The target was thioredoxin, a small redox protein, from the nematode Ditylenchus dipsaci. Its binding site spanned helices, a strand and nearby loops, and the binder was a nanobody.

Target sequence: MVVLEPKDTDEFEKILKNASKSKQMVVVDFFATWCGPCRMMGPKFHKMAEQYAEMIFVKLDVEEHEELVGEYDVKVMPTFVFIKNNDQVEMIEGNNEADLRAALEKHHK

Starting nanobody: QVQLQESGGGLVQPGGSLRLSCAASGTISIYRRAGWYRQAPGKERELVASISSSGYTIYAESVEGRFTISRDNVKNTLYLQMNSLKPEDTAMYYCRDNRTGSWGQGTQVTVSS

Folding the sequences together gives this model.
């Protein structure tokens, strides 16, 4: 599974609409190119997307998606948000790989 | 902490209409993503409609064209206009925004002849 990189809010909202219809979890990586911990987590996030192919993985550059940063109240980089039925069900702040993997397993069923 | 209070449910005949309201308490605005969910007895809670802070809407296929989600930014109130109601729409209806950690009591909608 490829990690999706919507260009703008319109593309992100289409991803959410499709995920809601197929009842899939969306996992979002809010990152910044200047953020060292974000760059360390990036390859791991891609590998997780291959492992959890039933979920939809998205990454959003916070400097290009300020509207969505506000929508999900993102304050820390990286931040990982889990969305099911357009509802935020998890938020993991920082490069906490263990918590991210635990959240993936919790919602994998 | 945001507290959300649903109202406007009731008993209606098939083909009827209802307008649900969701009022926010406290200092938190509901300008972020919010939505309506419903749960019929013995079924899982399902999305009915959601609206983003910028106004993007998503509807369940079963209600598209019949239901309209909206909000009043002045009153911090979320609405669900339900037209052409069917018996299948019978459920407890809940509102929720991104920040709520719990579900309220909901408002019952019953569509029966």
């Amino acid at each position: 599974m490829v990690v999706l990189e919507p260009k703008d809010t319109d593309e992100f909202e289409k991803i959410l609409k499709n995920a809601s219809k197929s009842k899939q979890m969306v996992v979002v990586d809010f990152f910044a190119t200047w953020c060292g911990p974000c760059r360390m987590m990036g390859p791991k996030f891609h590998k997780m997307a291959e492992q959890y192919a039933e979920m939809i993985f998205v990454k959003l550059d916070v400097e290009e998606h300020e509207e969505l940063v506000g929508e999900y109240d993102v304050k820390v980089m990286p931040t990982f948000v889990f969305i099911k039925n357009n509802d935020q069900v998890e938020m993991i702040e920082g490069n906490n790989e263990a918590d991210l993997r635990a959240a993936l397993e919790k919602h994998h069923k | 902490q945001v507290q959300l209070q649903e109202s406007g449910g009731g008993l209606v005949q098939p083909g009827g209409s209802l307008r649900l309201s969701c009022a926010a308490s406290g200092t938190i605005s509901i300008y972020r993503r919010a939505g309506w969910y419903r749960q019929a007895p013995g079924k899982e809670r399902e999305l009915v409609a959601s609206i983003s802070s910028s106004g993007y809407t998503i509807y369940a296929e079963s209600v598209e064209g019949r239901f309209t989600i909206s909000r009043d930014n002045v009153k911090n109130t979320l609405y669900l206009q339900m037209n052409s109601l069917k018996p299948e729409d019978t459920a407890m209806y809940y509102c929720r925004d991104n920040r709520t950690g719990s579900w309220g009591q909901g408002t019952q909608v019953t569509v029966s002849s």

We number each chain sequentially, without an antibody scheme. The site was largely acidic, with Asp10, Glu13, Glu67, Glu71, Asp73 and Asp87, but also offered Leu16, Lys17, Asn85 and Asn86. All structures and binding outcomes here were predicted by a model, never measured. Substituted residues are always the binder's, and their contact partners the target's.

## Candidate 1

We began with Ser50 to Val in CDR2, where serine hydrogen-bonded to Asn86. In the model, the binder appeared to bind less tightly. Valine rested against Asn86, which gained a hydrogen bond from binder Arg33, while binder Leu47 and Ile58 lost Asn85 and Leu16, respectively. The hydroxyl probably mattered.

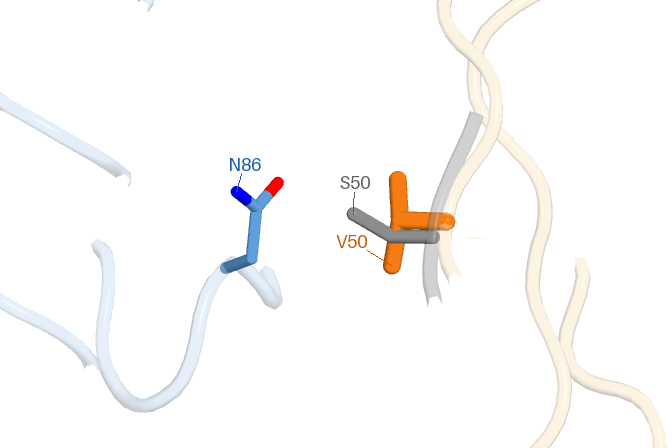
Ser50 to Val beside Asn86, with the old side chain gray, the new orange and target residues blue. In every panel, a dashed line is a polar contact in that particular model; the discussion ignores those that don't recur across predictions.

## Candidate 2

Ser52 to Asp changed a CDR2 residue that grazed Glu13 and Glu71. Predicted binding dropped sharply. No reliable pose emerged, plausibly because both glutamates repelled the aspartate.

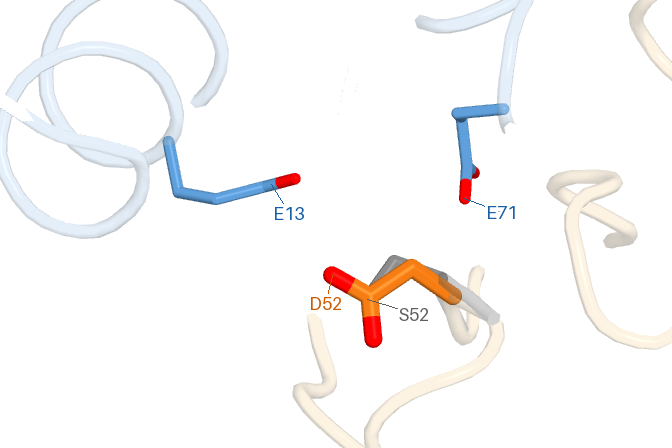
Ser52 to Asp, overlaid on the earlier pose, near Glu13 and Glu71.

## Candidate 3

Arg33 to Lys came with Tyr56 to Arg. In CDR1, Arg33 formed salt bridges with Glu13 and Glu71; in CDR2, Tyr56 lay against Thr9, Asp10 and Glu13. Our calculations indicated that the pair strongly disfavored complex formation. The binder could not be placed confidently, suggesting that positive charge alone was insufficient.

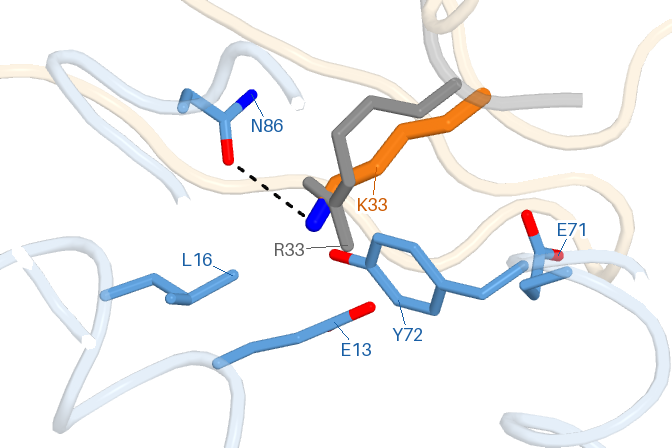
Arg33 to Lys among Glu13, Glu71, Tyr72 and Asn86.

## Candidate 4

Next came Ser50 to Lys, at the hydrogen bond to Asn86, and Asp97 to Glu, at a CDR3 position without steady contact. The modelled binder appeared to bind far less tightly. Its pose was uncertain; lysine may have been too long, though either substitution could have been responsible.

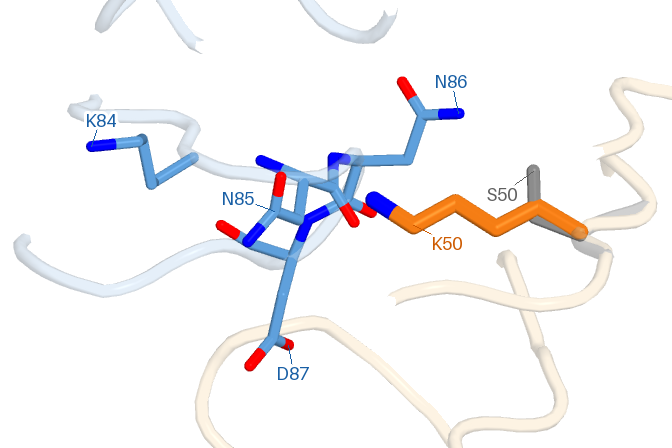
Ser50 to Lys, overlaid on the earlier pose, near Asn85, Asn86 and Asp87.

## Candidate 5

Ala34 to Ser changed a CDR1 residue with no regular partner, and Arg99 to Phe changed a CDR3 residue salt-bridged to Asp73. Binding fell, per the model. Ser34 stayed unengaged and phenylalanine leaned on Asp73, perhaps an awkward neighbor for a greasy ring.

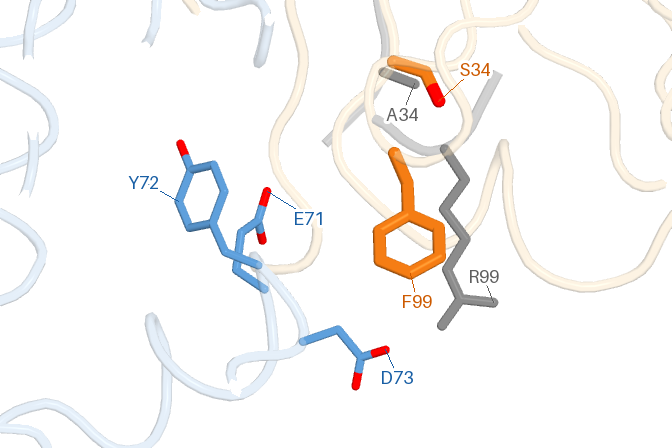
Arg99 to Phe and Ala34 to Ser, with Glu71, Tyr72 and Asp73.

## Candidate 6

Ser52 to Arg revisited the serine skimming Glu13 and Glu71. Our calculations indicated that it strongly disfavored the complex. No dependable pose remained. With both charges faring poorly, limited space seemed a likely explanation.

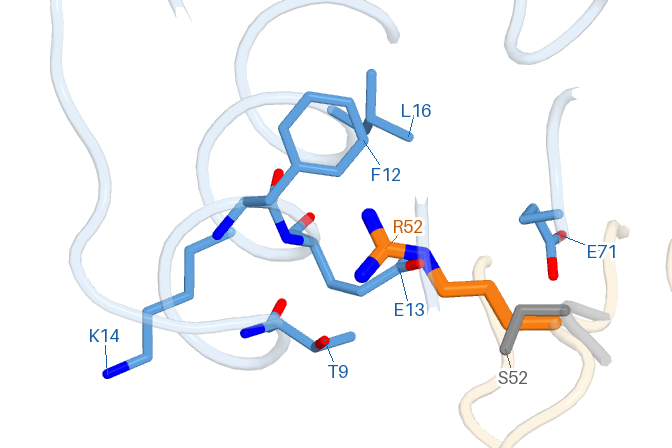
Ser52 to Arg, overlaid on the earlier pose, near Glu13, Leu16 and Glu71.

## Candidate 7

Ile30 to Arg, at a CDR1 position without lasting contact, accompanied Arg99 to Gly, at the bridge to Asp73. The binder was predicted to bind more tightly, and both substitutions were carried forward.

Neither new residue steadily touched the target. However, binder Leu47 reached Asn86 and binder Asn98 hydrogen-bonded to the Gln88 backbone, while binder Arg33 lost its hydrogen bond to Tyr72. Glycine may have let CDR3 resettle, or Arg30 may have suited the acidic surface.

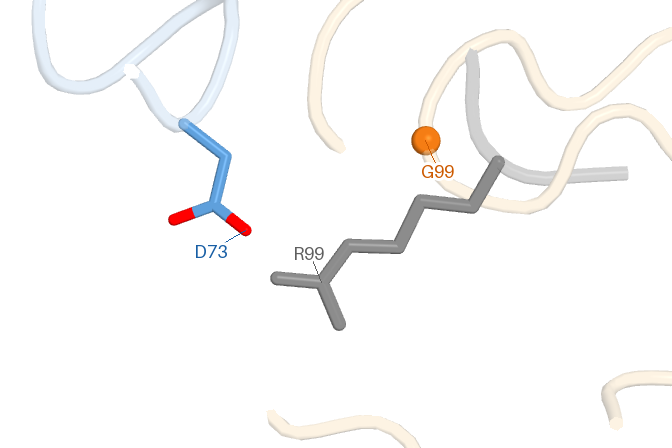
Arg99 to Gly beside Asp73.

## Candidate 8

Ser54 to Leu replaced a CDR2 residue hydrogen-bonded to Glu67. Predicted binding held steady, and the substitution was not kept. Leucine lay against Glu67, so packing perhaps offset the lost bond.

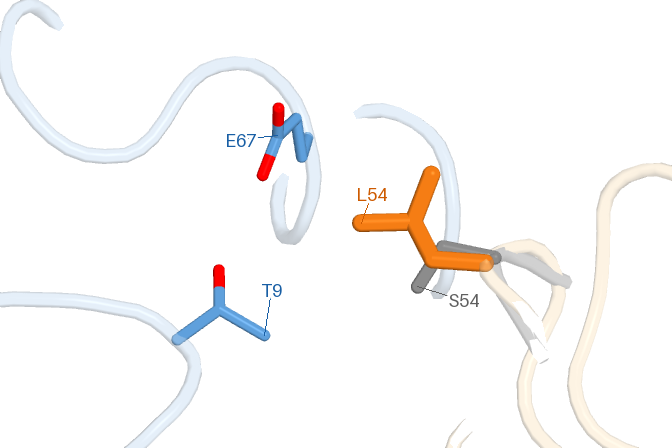
Ser54 to Leu near Thr9 and Glu67.

## Candidate 9

Arg33 to Asn and Tyr56 to Arg altered the bridges to Glu13 and Glu71 and the ring covering Thr9, Asp10 and Glu13. Our calculations weighed heavily against complex formation. The model found no convincing pose. As in candidate 3, at least one original residue was probably important.

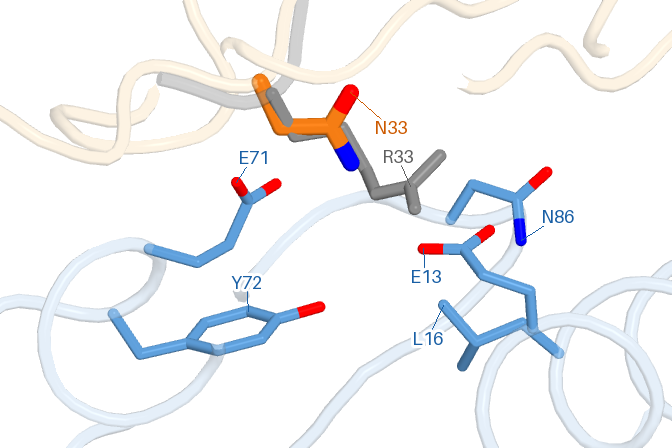
Arg33 to Asn, overlaid on the earlier pose, near Glu13, Glu71 and Asn86.

## Candidate 10

Ser53 to Gln and Ser54 to His replaced CDR2 serines hydrogen-bonded to Glu71 and Glu67, respectively. In the model, the binder appeared to hold far less tightly. Both residues kept their partners through packing alone, while binder Leu47 left Asn86 and binder Glu61 lost a salt bridge to Lys21. Since position 54 had tolerated leucine, Gln53 was the likelier, though unproven, cause.

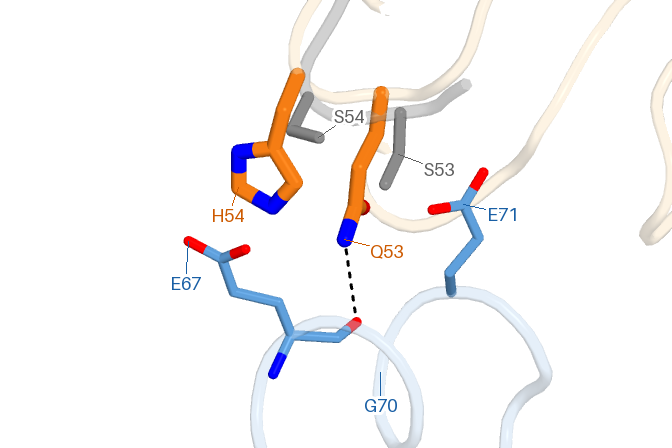
Ser53 to Gln and Ser54 to His, with Glu67, Gly70 and Glu71.

## Candidate 11

Arg32 to Lys changed a CDR1 residue that lay against Glu71 and Asp73 and salt-bridged the latter. Computed binding dropped. Lysine kept the bridge but not the packing, suggesting that arginine's broad, flat tip contributed more than charge.

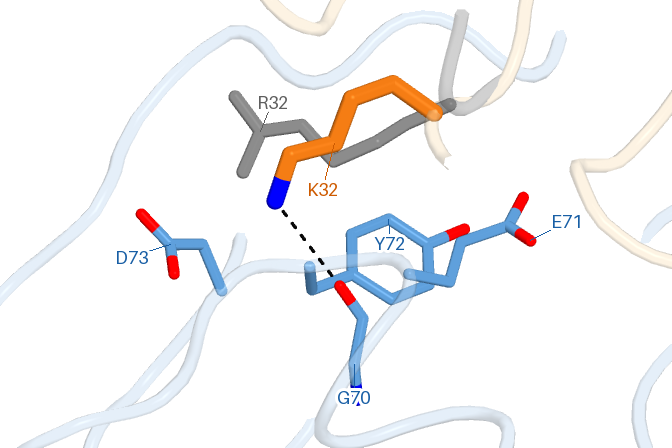
Arg32 to Lys near Glu71 and Asp73.

## Candidate 12

Ser53 to Lys, at the hydrogen bonds to Glu71, joined Ile58 to Met, where CDR2 rested on Leu16 and Lys17. Our calculations indicated that the pair greatly disfavored association. No trustworthy pose emerged; either longer side chain might have fitted poorly.

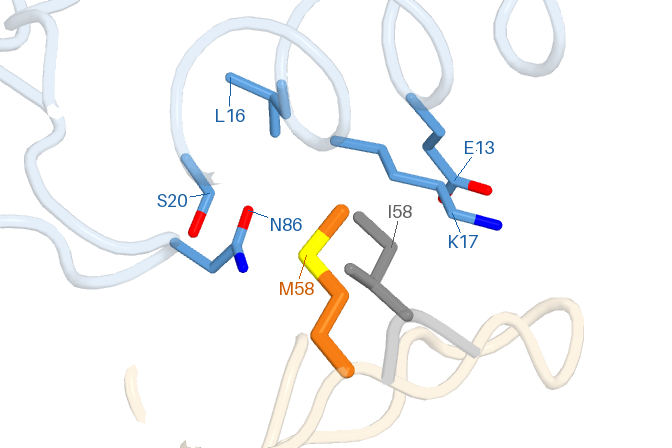
Ile58 to Met near Leu16, Lys17 and Ser20.

## Candidate 13

Ser54 to Thr and Ile58 to Thr changed the Glu67 hydrogen-bond partner and the residue covering Leu16 and Lys17. The modelled binder appeared to bind less tightly. Thr54 only brushed Glu67, and Thr58 retained just Lys17. Losing the hydrophobic contact with Leu16 plausibly contributed.

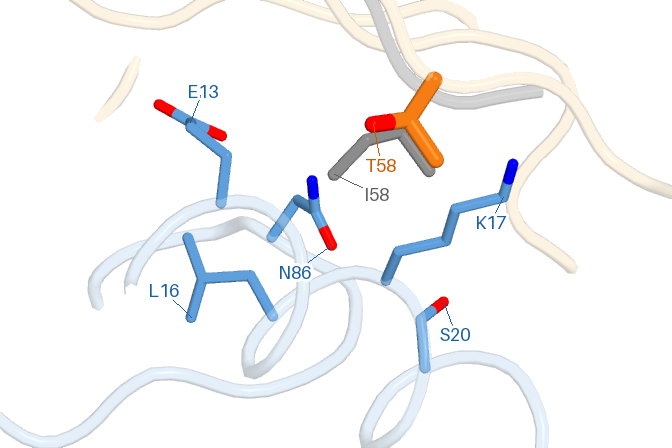
Ile58 to Thr near Leu16, Lys17 and Ser20.

## Candidate 14

Ser52 to Gly, beside Glu13 and Glu71, came with Ser54 to Thr, at the bond to Glu67. Binding fell steeply, per the model. The pose was unresolved. Glycine may have loosened CDR2, although its effect was not isolated.

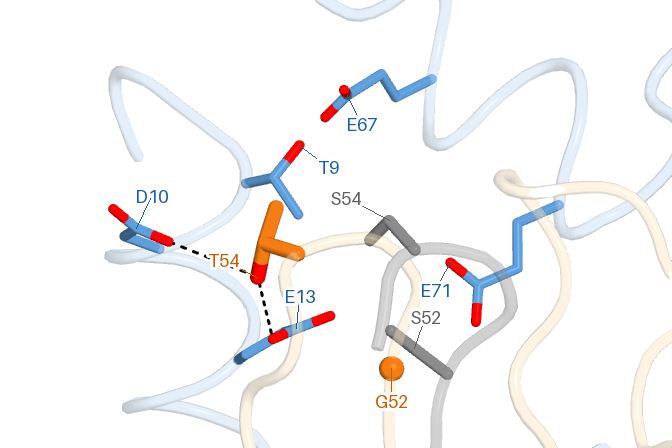
Ser54 to Thr and Ser52 to Gly, with Glu13, Glu67 and Glu71.

## Candidate 15

Tyr31 to Arg replaced a CDR1 residue lacking steady contact. Our calculations indicated that it favored complex formation, making this the best design so far. Arg31 just grazed Gly70 and Glu71, and binder Ser50 gained packing against Asn86. Longer-range attraction to the acidic site may have helped.

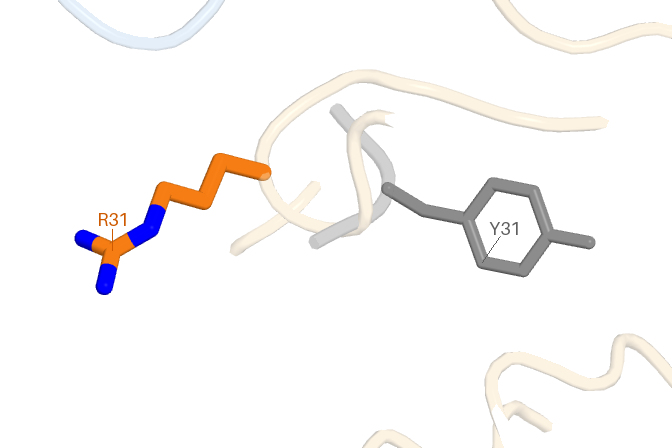
Tyr31 to Arg, with the old binder overlaid on the new pose.

## Candidate 16

Arg32 to His and Tyr56 to Thr changed the bridge to Asp73 and the ring against Thr9, Asp10 and Glu13. The binder was predicted to bind much less tightly. It had no well-defined pose, perhaps because the shorter side chains could not reach those partners.

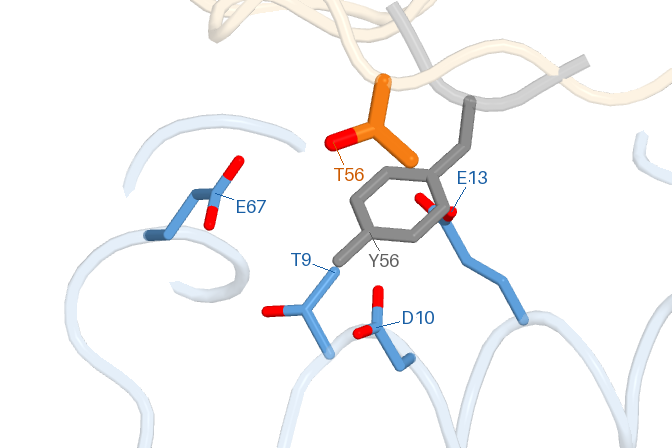
Tyr56 to Thr near Thr9, Asp10 and Glu13.

## Candidate 17

Ser54 to Leu, at the bond to Glu67, was paired with Asn98 to Ser, where CDR3 touched Gln88 and hydrogen-bonded to its backbone. Predicted binding rose, and both were kept. Leu54 rested on Glu67, while Ser98 only skimmed Asn86, Asp87 and Gln88. Leucine alone had been neutral in an earlier design, pointing to Ser98 or the combination, but the contacts did not explain the gain.

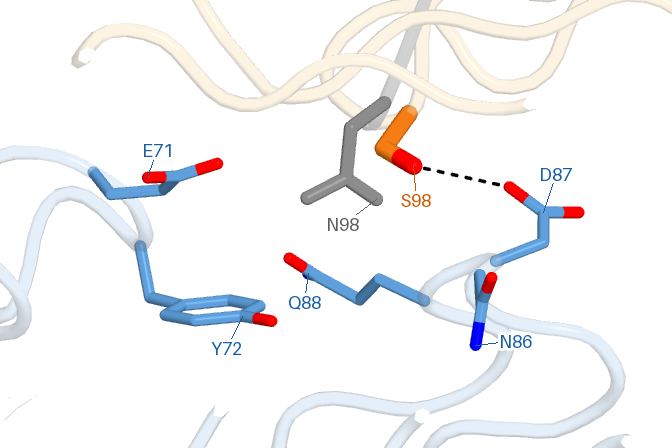
Asn98 to Ser near Asn86, Asp87 and Gln88.

## What the predictions favored

Candidate 17 was the best overall, with a confident modelled interface and far better predicted binding than the start. It carried Ile30 to Arg, Tyr31 to Arg, Ser54 to Leu, Asn98 to Ser and Arg99 to Gly.

Final sequence: QVQLQESGGGLVQPGGSLRLSCAASGTISRRRRAGWYRQAPGKERELVASISSLGYTIYAESVEGRFTISRDNVKNTLYLQMNSLKPEDTAMYYCRDSGTGSWGQGTQVTVSS

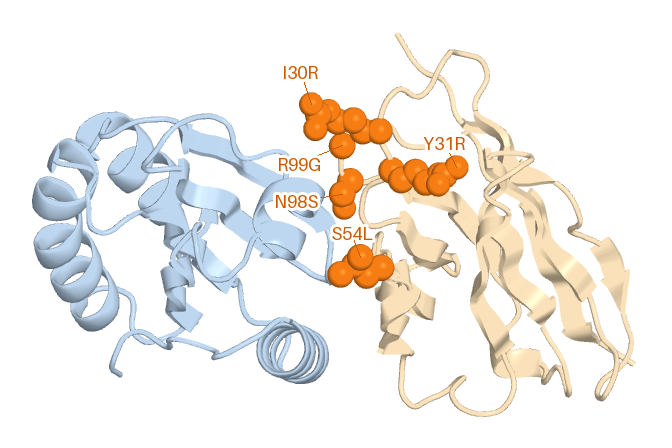
The final complex, with the target pale blue, the binder pale orange and substituted side chains as orange spheres.

So what did this target want? The predictions favored binder Arg33 bridging Glu13 and Glu71, Tyr56 covering Thr9, Asp10 and Glu13, and hydrophobic Ile58 against Leu16 and Lys17, although these were only ever changed alongside another position. They preferred arginine to lysine at binder position 32, which finally hydrogen-bonded to Gln88 and the Glu71 backbone instead of bridging Asp73. Binder Tyr37 and Leu47 held the target's Asn85 loop, while binder Arg96 and Glu61 paired with Asp87 and Lys21.

The predictions also favored small, polar serines at binder positions 50, 52 and 53, positive charge at the edge of CDR1 and, in combination with other substitutions, small residues at 98 and 99. Position 54 tolerated leucine. They argued against bulk or charge at those three serines, however inviting the nearby acids looked.